# Tuning a nanobody against an Amoebophrya dynein light chain

The target, a dynein light chain from an unclassified Amoebophrya: MTDPEKKYLKAVIKNQEMPVNMIEDILDTSVKIMQECRTERDIADRLKKHVDAAYTPSWNVIVGKTFGSYITHETKRYVQFNIAHMSFLVWKCG

The starting nanobody: QVQLQESGGGLVQAGDSLRLSCAASGRTSSLELVGWFRQAPGKEREFVAGIILNTGLTHYADFVKGRFTISRDNVKNTVYLQMNSLKPEDTAVYYCAADESVLRFSDRDYYDYWGQGTQVTVSS

Co-folded model of the target and the binder:
């Protein structure tokens, strides 16, 4: 969270239906994970484990440079954002 | 390359309202986040409210929730802070701040651009 390179990672929210404190947690956690993991799959795995633990299962995470999606989500449990050139979709369903 | 100018401060009585404005100029198209901070004499600058420009999502410090409202006019590149039910403890210099990233939007260290501040004084 205090890594100097974090300041240069541009985060932009693309779309959301989620409480603002939850969004902040997910963004912060994603930056930390990206500093520790190099593959999209490892980033998604780590982020899913975090949100399942913090906000009860079952969450789903897509991480990649580009992708299409069409999903159903629980109320207030959906966020789409970019960090640098990486796209994230995080949602809870079930 | 981004300039922020606050206005609307002044001397008011306890219970009064004020509306602060933050006008942005320069390369404003890259901005994603605007926040208001305040600094009372002898204290550190503290977060008051923030708004994410492309979504309108807002966040408030606990101490001002319910009394203050942040809003935006993206056409005018202006963000407002409506302050109602002002108390003497709200006396401070209020700063507008902005950034290109929405990371840590209550953390003053994550805002690159700052205005000069506007004084708000609330007498009892």
């Amino acid at each position: 969270m205090t890594d100097p390179e974090k300041k240069y990672l541009k985060a932009v929210i693309k779309n959301q239906e989620m409480p603002v404190n939850m969004i902040e947690d997910i963004l912060d956690t994603s930056v930390k994970i990206m500093q520790e993991c190099r593959t999209e799959r490892d980033i998604a795995d780590r982020l899913k484990k975090h949100v399942d633990a913090a906000y009860t299962p079952s969450w789903n995470v897509i991480v990649g440079k580009t992708f299409g999606s069409y999903i159903t989500h629980e109320t207030k449990r959906y966020v789409q954002f970019n960090i640098a050139h990486m796209s994230f979709l995080v949602w809870k369903c079930g | 390359q981004v300039q922020l100018q606050e206005s609307g401060g002044g001397l008011v009585q306890a219970g009064d309202s004020l509306r602060l404005s933050c006008a942005a100029s320069g390369r404003t198209s890259s901005l994603e986040l605007v926040g208001w901070f305040r600094q009372a004499p002898g204290k550190e600058r503290e977060f008051v409210a923030g708004i994410i420009l492309n979504t309108g999502l807002t966040h408030y410090a606990d101490f001002v929730k319910g009394r203050f409202t942040i809003s935006r006019d993206n056409v005018k590149n202006t963000v407002y802070l409506q302050m109602n039910s002002l108390k003497p403890e709200d006396t401070a210099v209020y700063y507008c701040a902005a950034d290109e990233s929405v990371l840590r939007f209550s953390d003053r260290d994550y805002y690159d651009y700052w205005g000069q501040g506007t004084q708000v004084t609330v007498s009892s």

The site combined the target's N-terminal residues, a strand from Ala11 to Gln16, and a helix face from Val20 to Val31. The nanobody met it mainly through its CDR2 and CDR3 loops. Numbering is sequential along each chain; residues named here up to 31 are the target's, and those from 32 onward are the binder's. All structures and binding effects were computed rather than measured.

1. Changing Asn54 to Ser in CDR2 brought a steep decline in predicted binding. Asn54 had hydrogen bonded to the backbone of target Ile13, and the mutant could not be placed reliably on the target. Serine may be too short to make that bond.

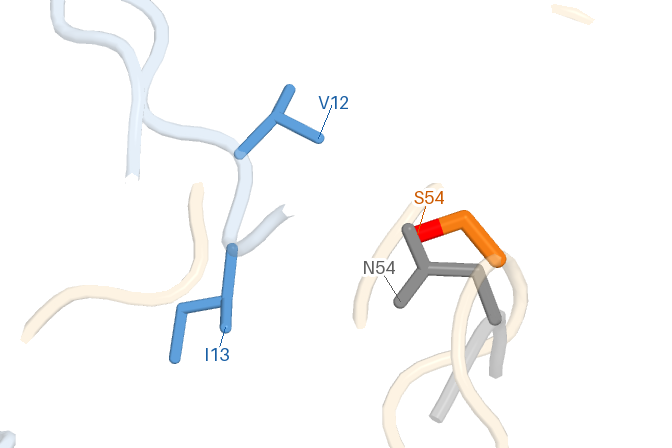
Asn54 to Ser near target Val12 and Ile13, with the old side chain gray, the new one orange and target residues blue. The close-ups each come from a single predicted structure, whose polar contacts are dashed; the description keeps to bonds found in a majority of the models.

2. Leu57 to Tyr with Tyr110 to Leu, computed against the parent sequence, came out strongly negative for binding. In CDR2, Tyr57 kept leucine's contact with target Val20, reached Gln16 and hydrogen bonded to the Met18 and Val20 backbones. In CDR3, however, Leu110 only grazed Lys6 and Lys7, giving up the hydrogen bonds to both. Binder Leu103 also left target Leu27 and Val31, and Val102 lost its packing against Ala11. These losses probably outweighed the gains.

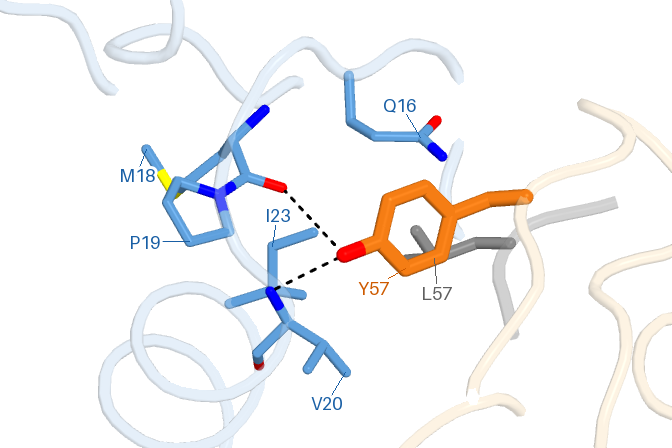
Leu57 to Tyr beside target Gln16, Met18 and Val20.

3. For the mutant pairing Ile52 to Ser with Ser101 to Arg, predicted affinity fell sharply. Ile52 had merely brushed target Ile13, whereas Ser101 had rested against Lys10 and hydrogen bonded to the Leu9 and Ala11 backbones. No dependable complex emerged. Arginine may not fit so close to the strand, though either substitution could have been responsible.

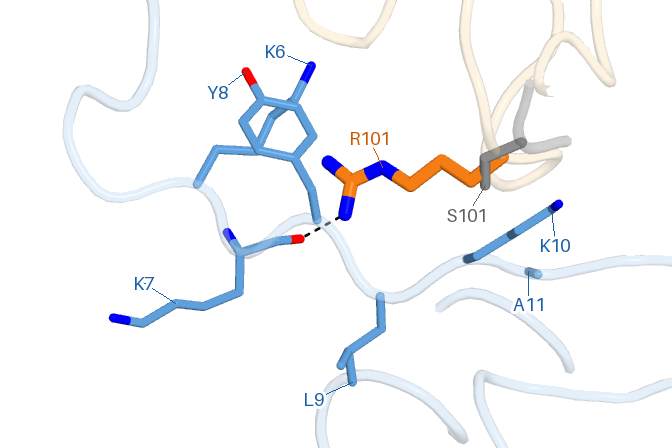
Ser101 to Arg along target Lys6 through Ala11.

4. With Phe105 to Asn and Tyr110 to Met, both in CDR3, the mutant was predicted to bind far more weakly than the parent sequence. Phenylalanine's packing against target Val20 and Glu24 gave way to a hydrogen bond with Glu24, and binder His59 also left Val20. Met110 still touched Lys6 but lost the backbone bond to Lys7. New salt bridges to Lys6 from binder Asp99 and Asp112 apparently could not offset the lost packing.

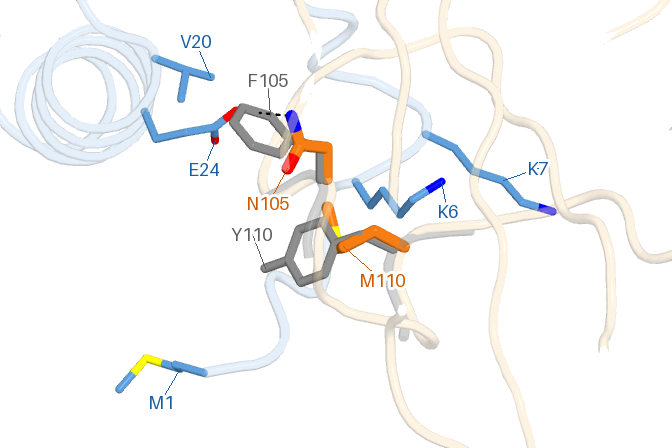
Phe105 to Asn and Tyr110 to Met, with target Lys6, Lys7, Val20 and Glu24.

5. Introducing Glu32 to Gln and Leu103 to Phe improved predicted binding, and this mutant became the parent sequence. In CDR1, Gln32 lay against target Val12 as glutamate had. In CDR3, Phe103 kept Leu27 and Val31 and added Ala11, suggesting that the ring better filled the nonpolar space between helix and strand. Elsewhere, binder Glu100 gained a salt bridge to Lys10, while Val102 and Phe105 shed some packing. Neither substitution was tested alone.

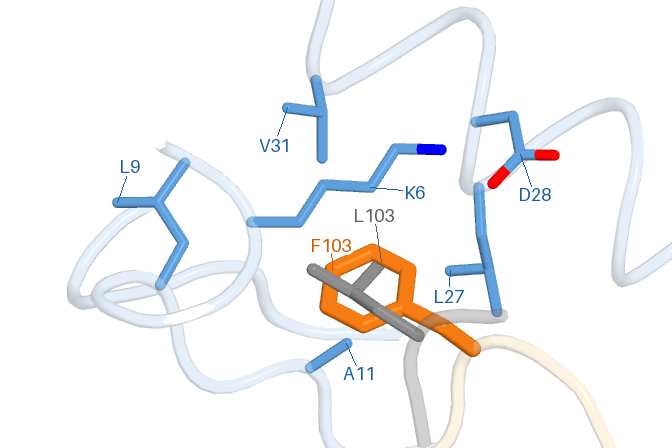
Leu103 to Phe among target Ala11, Leu27 and Val31.

6. The computed result for Val102 to Pro was heavily negative for binding. This CDR3 valine had leaned on target Ile13 and formed a backbone-to-backbone hydrogen bond with Ala11. The mutant had no convincing bound arrangement. Proline lacks an amide hydrogen and constrains the chain, so it probably disrupted the pairing with the target strand.

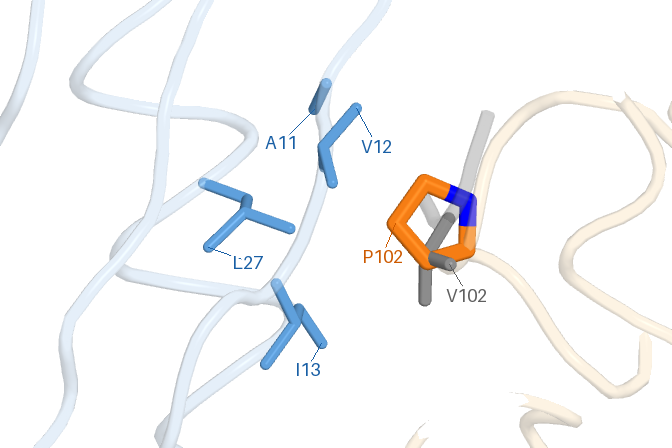
Val102 to Pro near target Ala11, Val12, Ile13 and Leu27.

7. For Arg104 to Asn in CDR3, expected affinity dropped far below that of the parent sequence. Arg104 had formed a salt bridge with Asp28 on the target helix, and the mutant's placement was uncertain. Short, neutral asparagine presumably supplied neither the reach nor the charge.

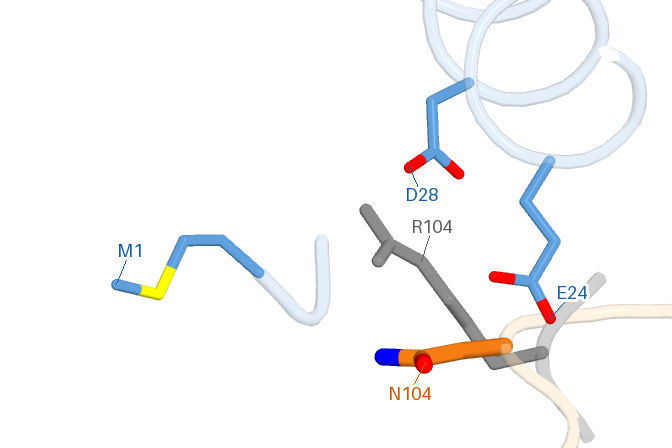
Arg104 to Asn laid onto the earlier design's pose, with target Met1, Glu24 and Asp28.

8. Next came Asn54 to Asp with Tyr110 to His, modelled as a much weaker binder. Asn54 had bonded to the target's Ile13 backbone, and Tyr110 had by now settled against Thr2 and Lys6. Neither replacement held a consistent contact. Aspartate has asparagine's shape but lacks its hydrogen bond donor, a plausible contributor to the loss.

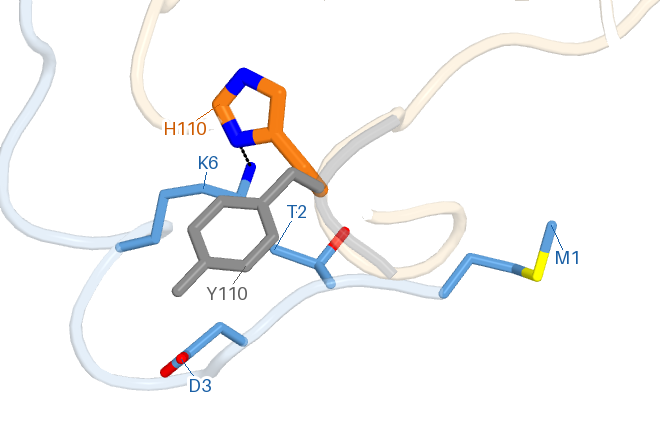
Tyr110 to His beside target Met1, Thr2, Asp3 and Lys6.

9. Combining Gln32 to Met with His59 to Leu gave a large decline in predicted binding. Met32 only skimmed target Val12, where glutamine had packed, and CDR2 position 59 traded Val20 for Gln16. The nanobody shifted, taking its Leu57 from Val20 to Ile13 and Asn15 and breaking Asn54's bond to Ile13. The new strand contacts seemed a poor exchange.

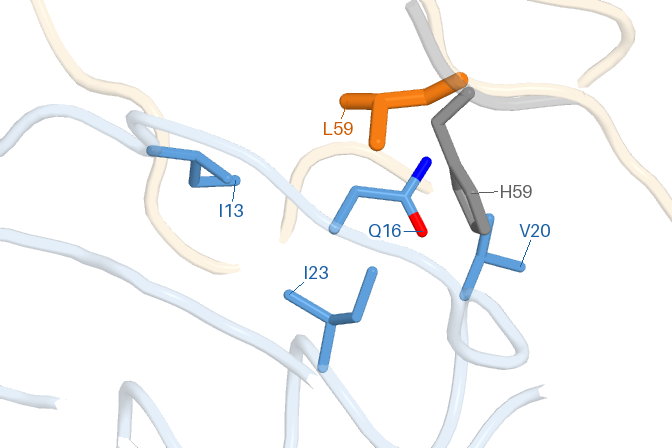
His59 to Leu near target Ile13, Gln16 and Val20, with the old binder laid onto the new pose.

10. Leu57 to Gln with Arg104 to Tyr was computed to be very unfavorable for binding. Leu57 had covered target Gln16 and Val20, and Arg104 had paired with Asp28. The mutant yielded no trustworthy complex. Losing the positive charge may again have mattered, although the polar residue at 57 could share the blame.

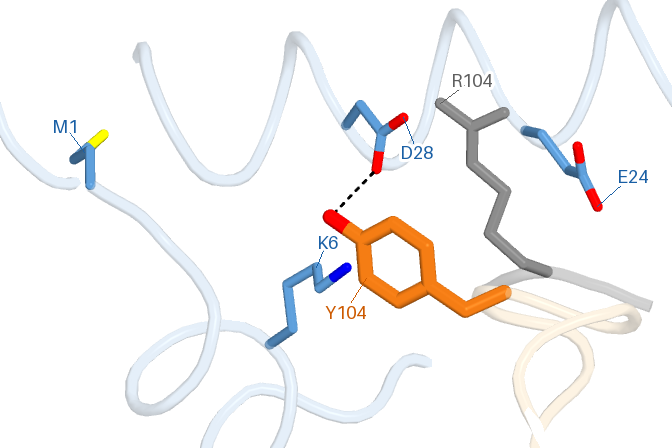
Arg104 to Tyr with target Met1, Lys6, Glu24 and Asp28.

11. For Thr55 to Val plus Val102 to Met, predicted affinity rose, and both entered the parent sequence. Both positions still touched target Ile13, and Met102 preserved the backbone bond to Ala11, while binder Glu100 lost its salt bridge to Lys10. The contacts did not explain the gain. More nonpolar surface around Ile13, from either substitution, was one possibility.

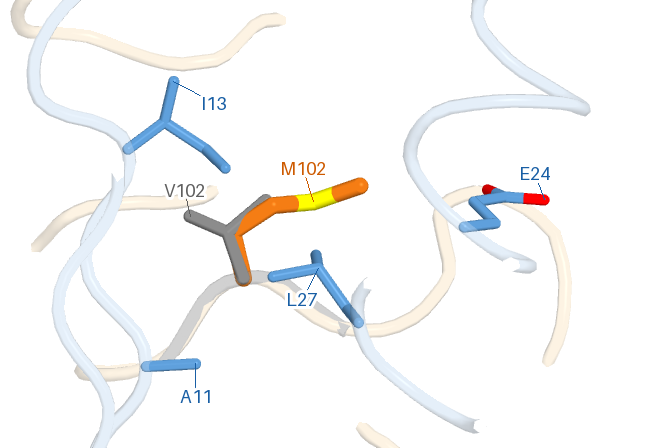
Val102 to Met among target Ala11, Ile13, Glu24 and Leu27.

12. Against this new parent sequence, Glu100 to Asp with Tyr110 to Trp was predicted to bind much more weakly. Asp100 sat against target Lys10, which glutamate had hardly reached, and Trp110 added Lys7 to tyrosine's contact with Lys6. Both CDR3 positions gained contact, leaving the decline unexplained.

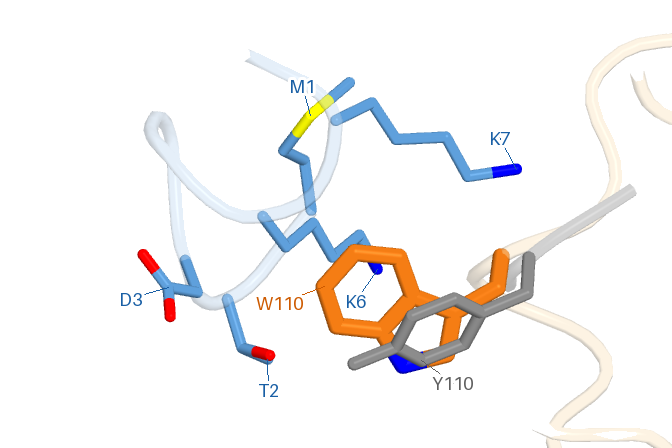
Tyr110 to Trp near target Met1, Thr2, Lys6 and Lys7.

13. Introducing Phe105 to Tyr and Tyr110 to Asp produced a severe decline in modelled binding. Phe105 had rested on target Val20, its backbone bonded to Glu24, and Tyr110 had lain against Lys6. No clear binding mode was found. A hydroxyl near Val20 or the missing ring at 110 may have been costly, even with a negative charge on offer for Lys6.

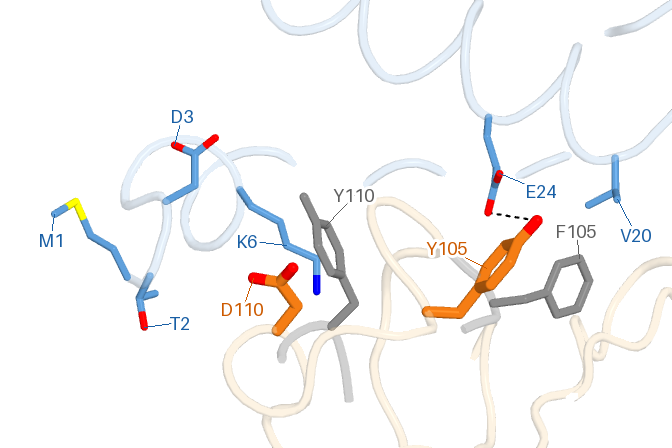
Phe105 to Tyr and Tyr110 to Asp, with target Asp3, Lys6, Val20 and Glu24.

14. The calculation for Leu57 to Met with Phe105 to Trp was strongly negative for binding. Both original side chains had met target Val20, with Leu57 also touching Gln16, and the mutant could not be positioned with confidence. Since both replacements were hydrophobic, shape may matter here as much as oiliness.

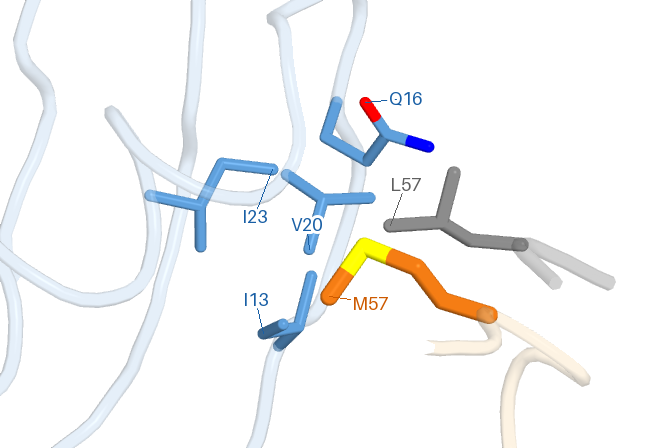
Leu57 to Met beside target Ile13, Gln16, Val20 and Ile23.

15. For Met102 to Tyr, predicted affinity increased, and the mutant became the parent sequence. Tyr102 retained the backbone bond to target Ala11 and the packing against Ile13. It also reached Glu24 and Leu27 on the helix and hydrogen bonded to Glu24. A ring with a polar tip seemed to suit this mixed surface, even though binder Asp99 lost a salt bridge to Lys6.

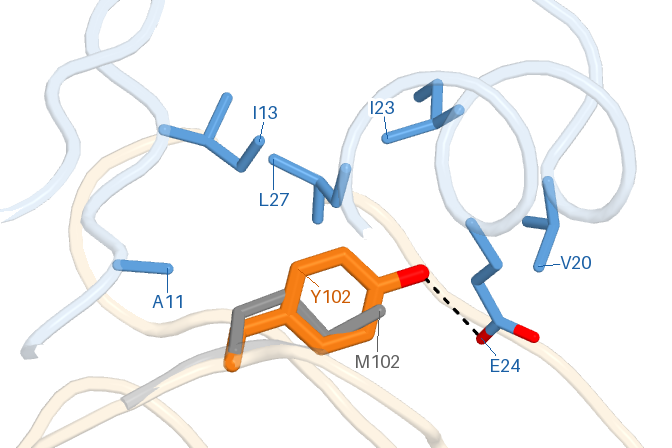
Met102 to Tyr among target Ala11, Ile13, Glu24 and Leu27.

16. With Ser101 to Tyr and Phe103 to Lys, the mutant was expected to bind far more weakly than the parent sequence. Tyr101 spread over target Lys10, Ala11 and Val12 but lost serine's bond to the Ala11 backbone. Lys103 touched Leu9 and formed a salt bridge with Asp28, abandoning Lys6, Ala11, Leu27 and Val31. Binder Arg104 also lost a bond to the Glu24 backbone. The new charge pair probably could not repay these losses.

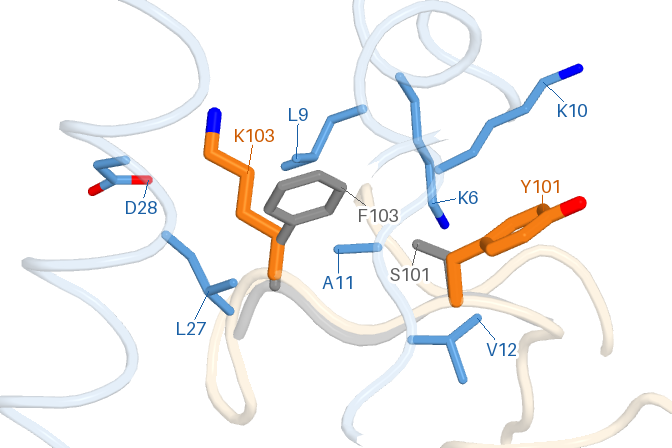
Ser101 to Tyr and Phe103 to Lys, with target Leu9 through Val12, Leu27 and Asp28.

The best design was mutant 15, which carried Glu32 to Gln, Thr55 to Val, Val102 to Tyr and Leu103 to Phe, and was predicted to bind far better than the starting nanobody.

Its sequence: QVQLQESGGGLVQAGDSLRLSCAASGRTSSLQLVGWFRQAPGKEREFVAGIILNVGLTHYADFVKGRFTISRDNVKNTVYLQMNSLKPEDTAVYYCAADESYFRFSDRDYYDYWGQGTQVTVSS

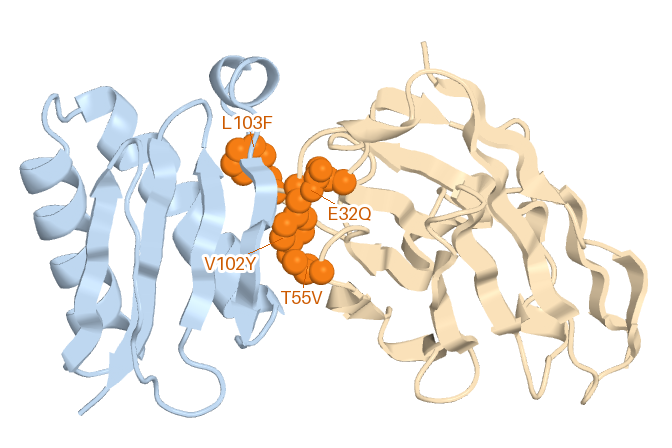
The final complex, with the target pale blue, the binder pale orange and side chains that differ from the start as orange spheres.

Overall, the predictions favored a CDR3 that held the target's strand by its backbone and filled the space toward the helix. That meant a small hydrogen bonding residue at binder position 101, tyrosine at 102 spanning Ile13 to Glu24, a hydrophobic ring at 103 over Leu27 and Val31, and arginine at 104 for Asp28. Around that core, they favored Asn54 for the Ile13 backbone, Val55 against Ile13, and Leu57, His59 and Phe105 around Val20. The evidence was cleanest at 54, 102 and 104, which were changed individually.

They argued against proline at 102, shortening Asn54, removing the charge at 104, and trading nonpolar packing for new polar contacts. Every mutant that replaced Tyr110 also fared badly, though each carried a second substitution. Extra contacts alone did not ensure better predicted binding, and every improvement kept the hydrogen bonds to the target's Ala11 and Ile13 backbones.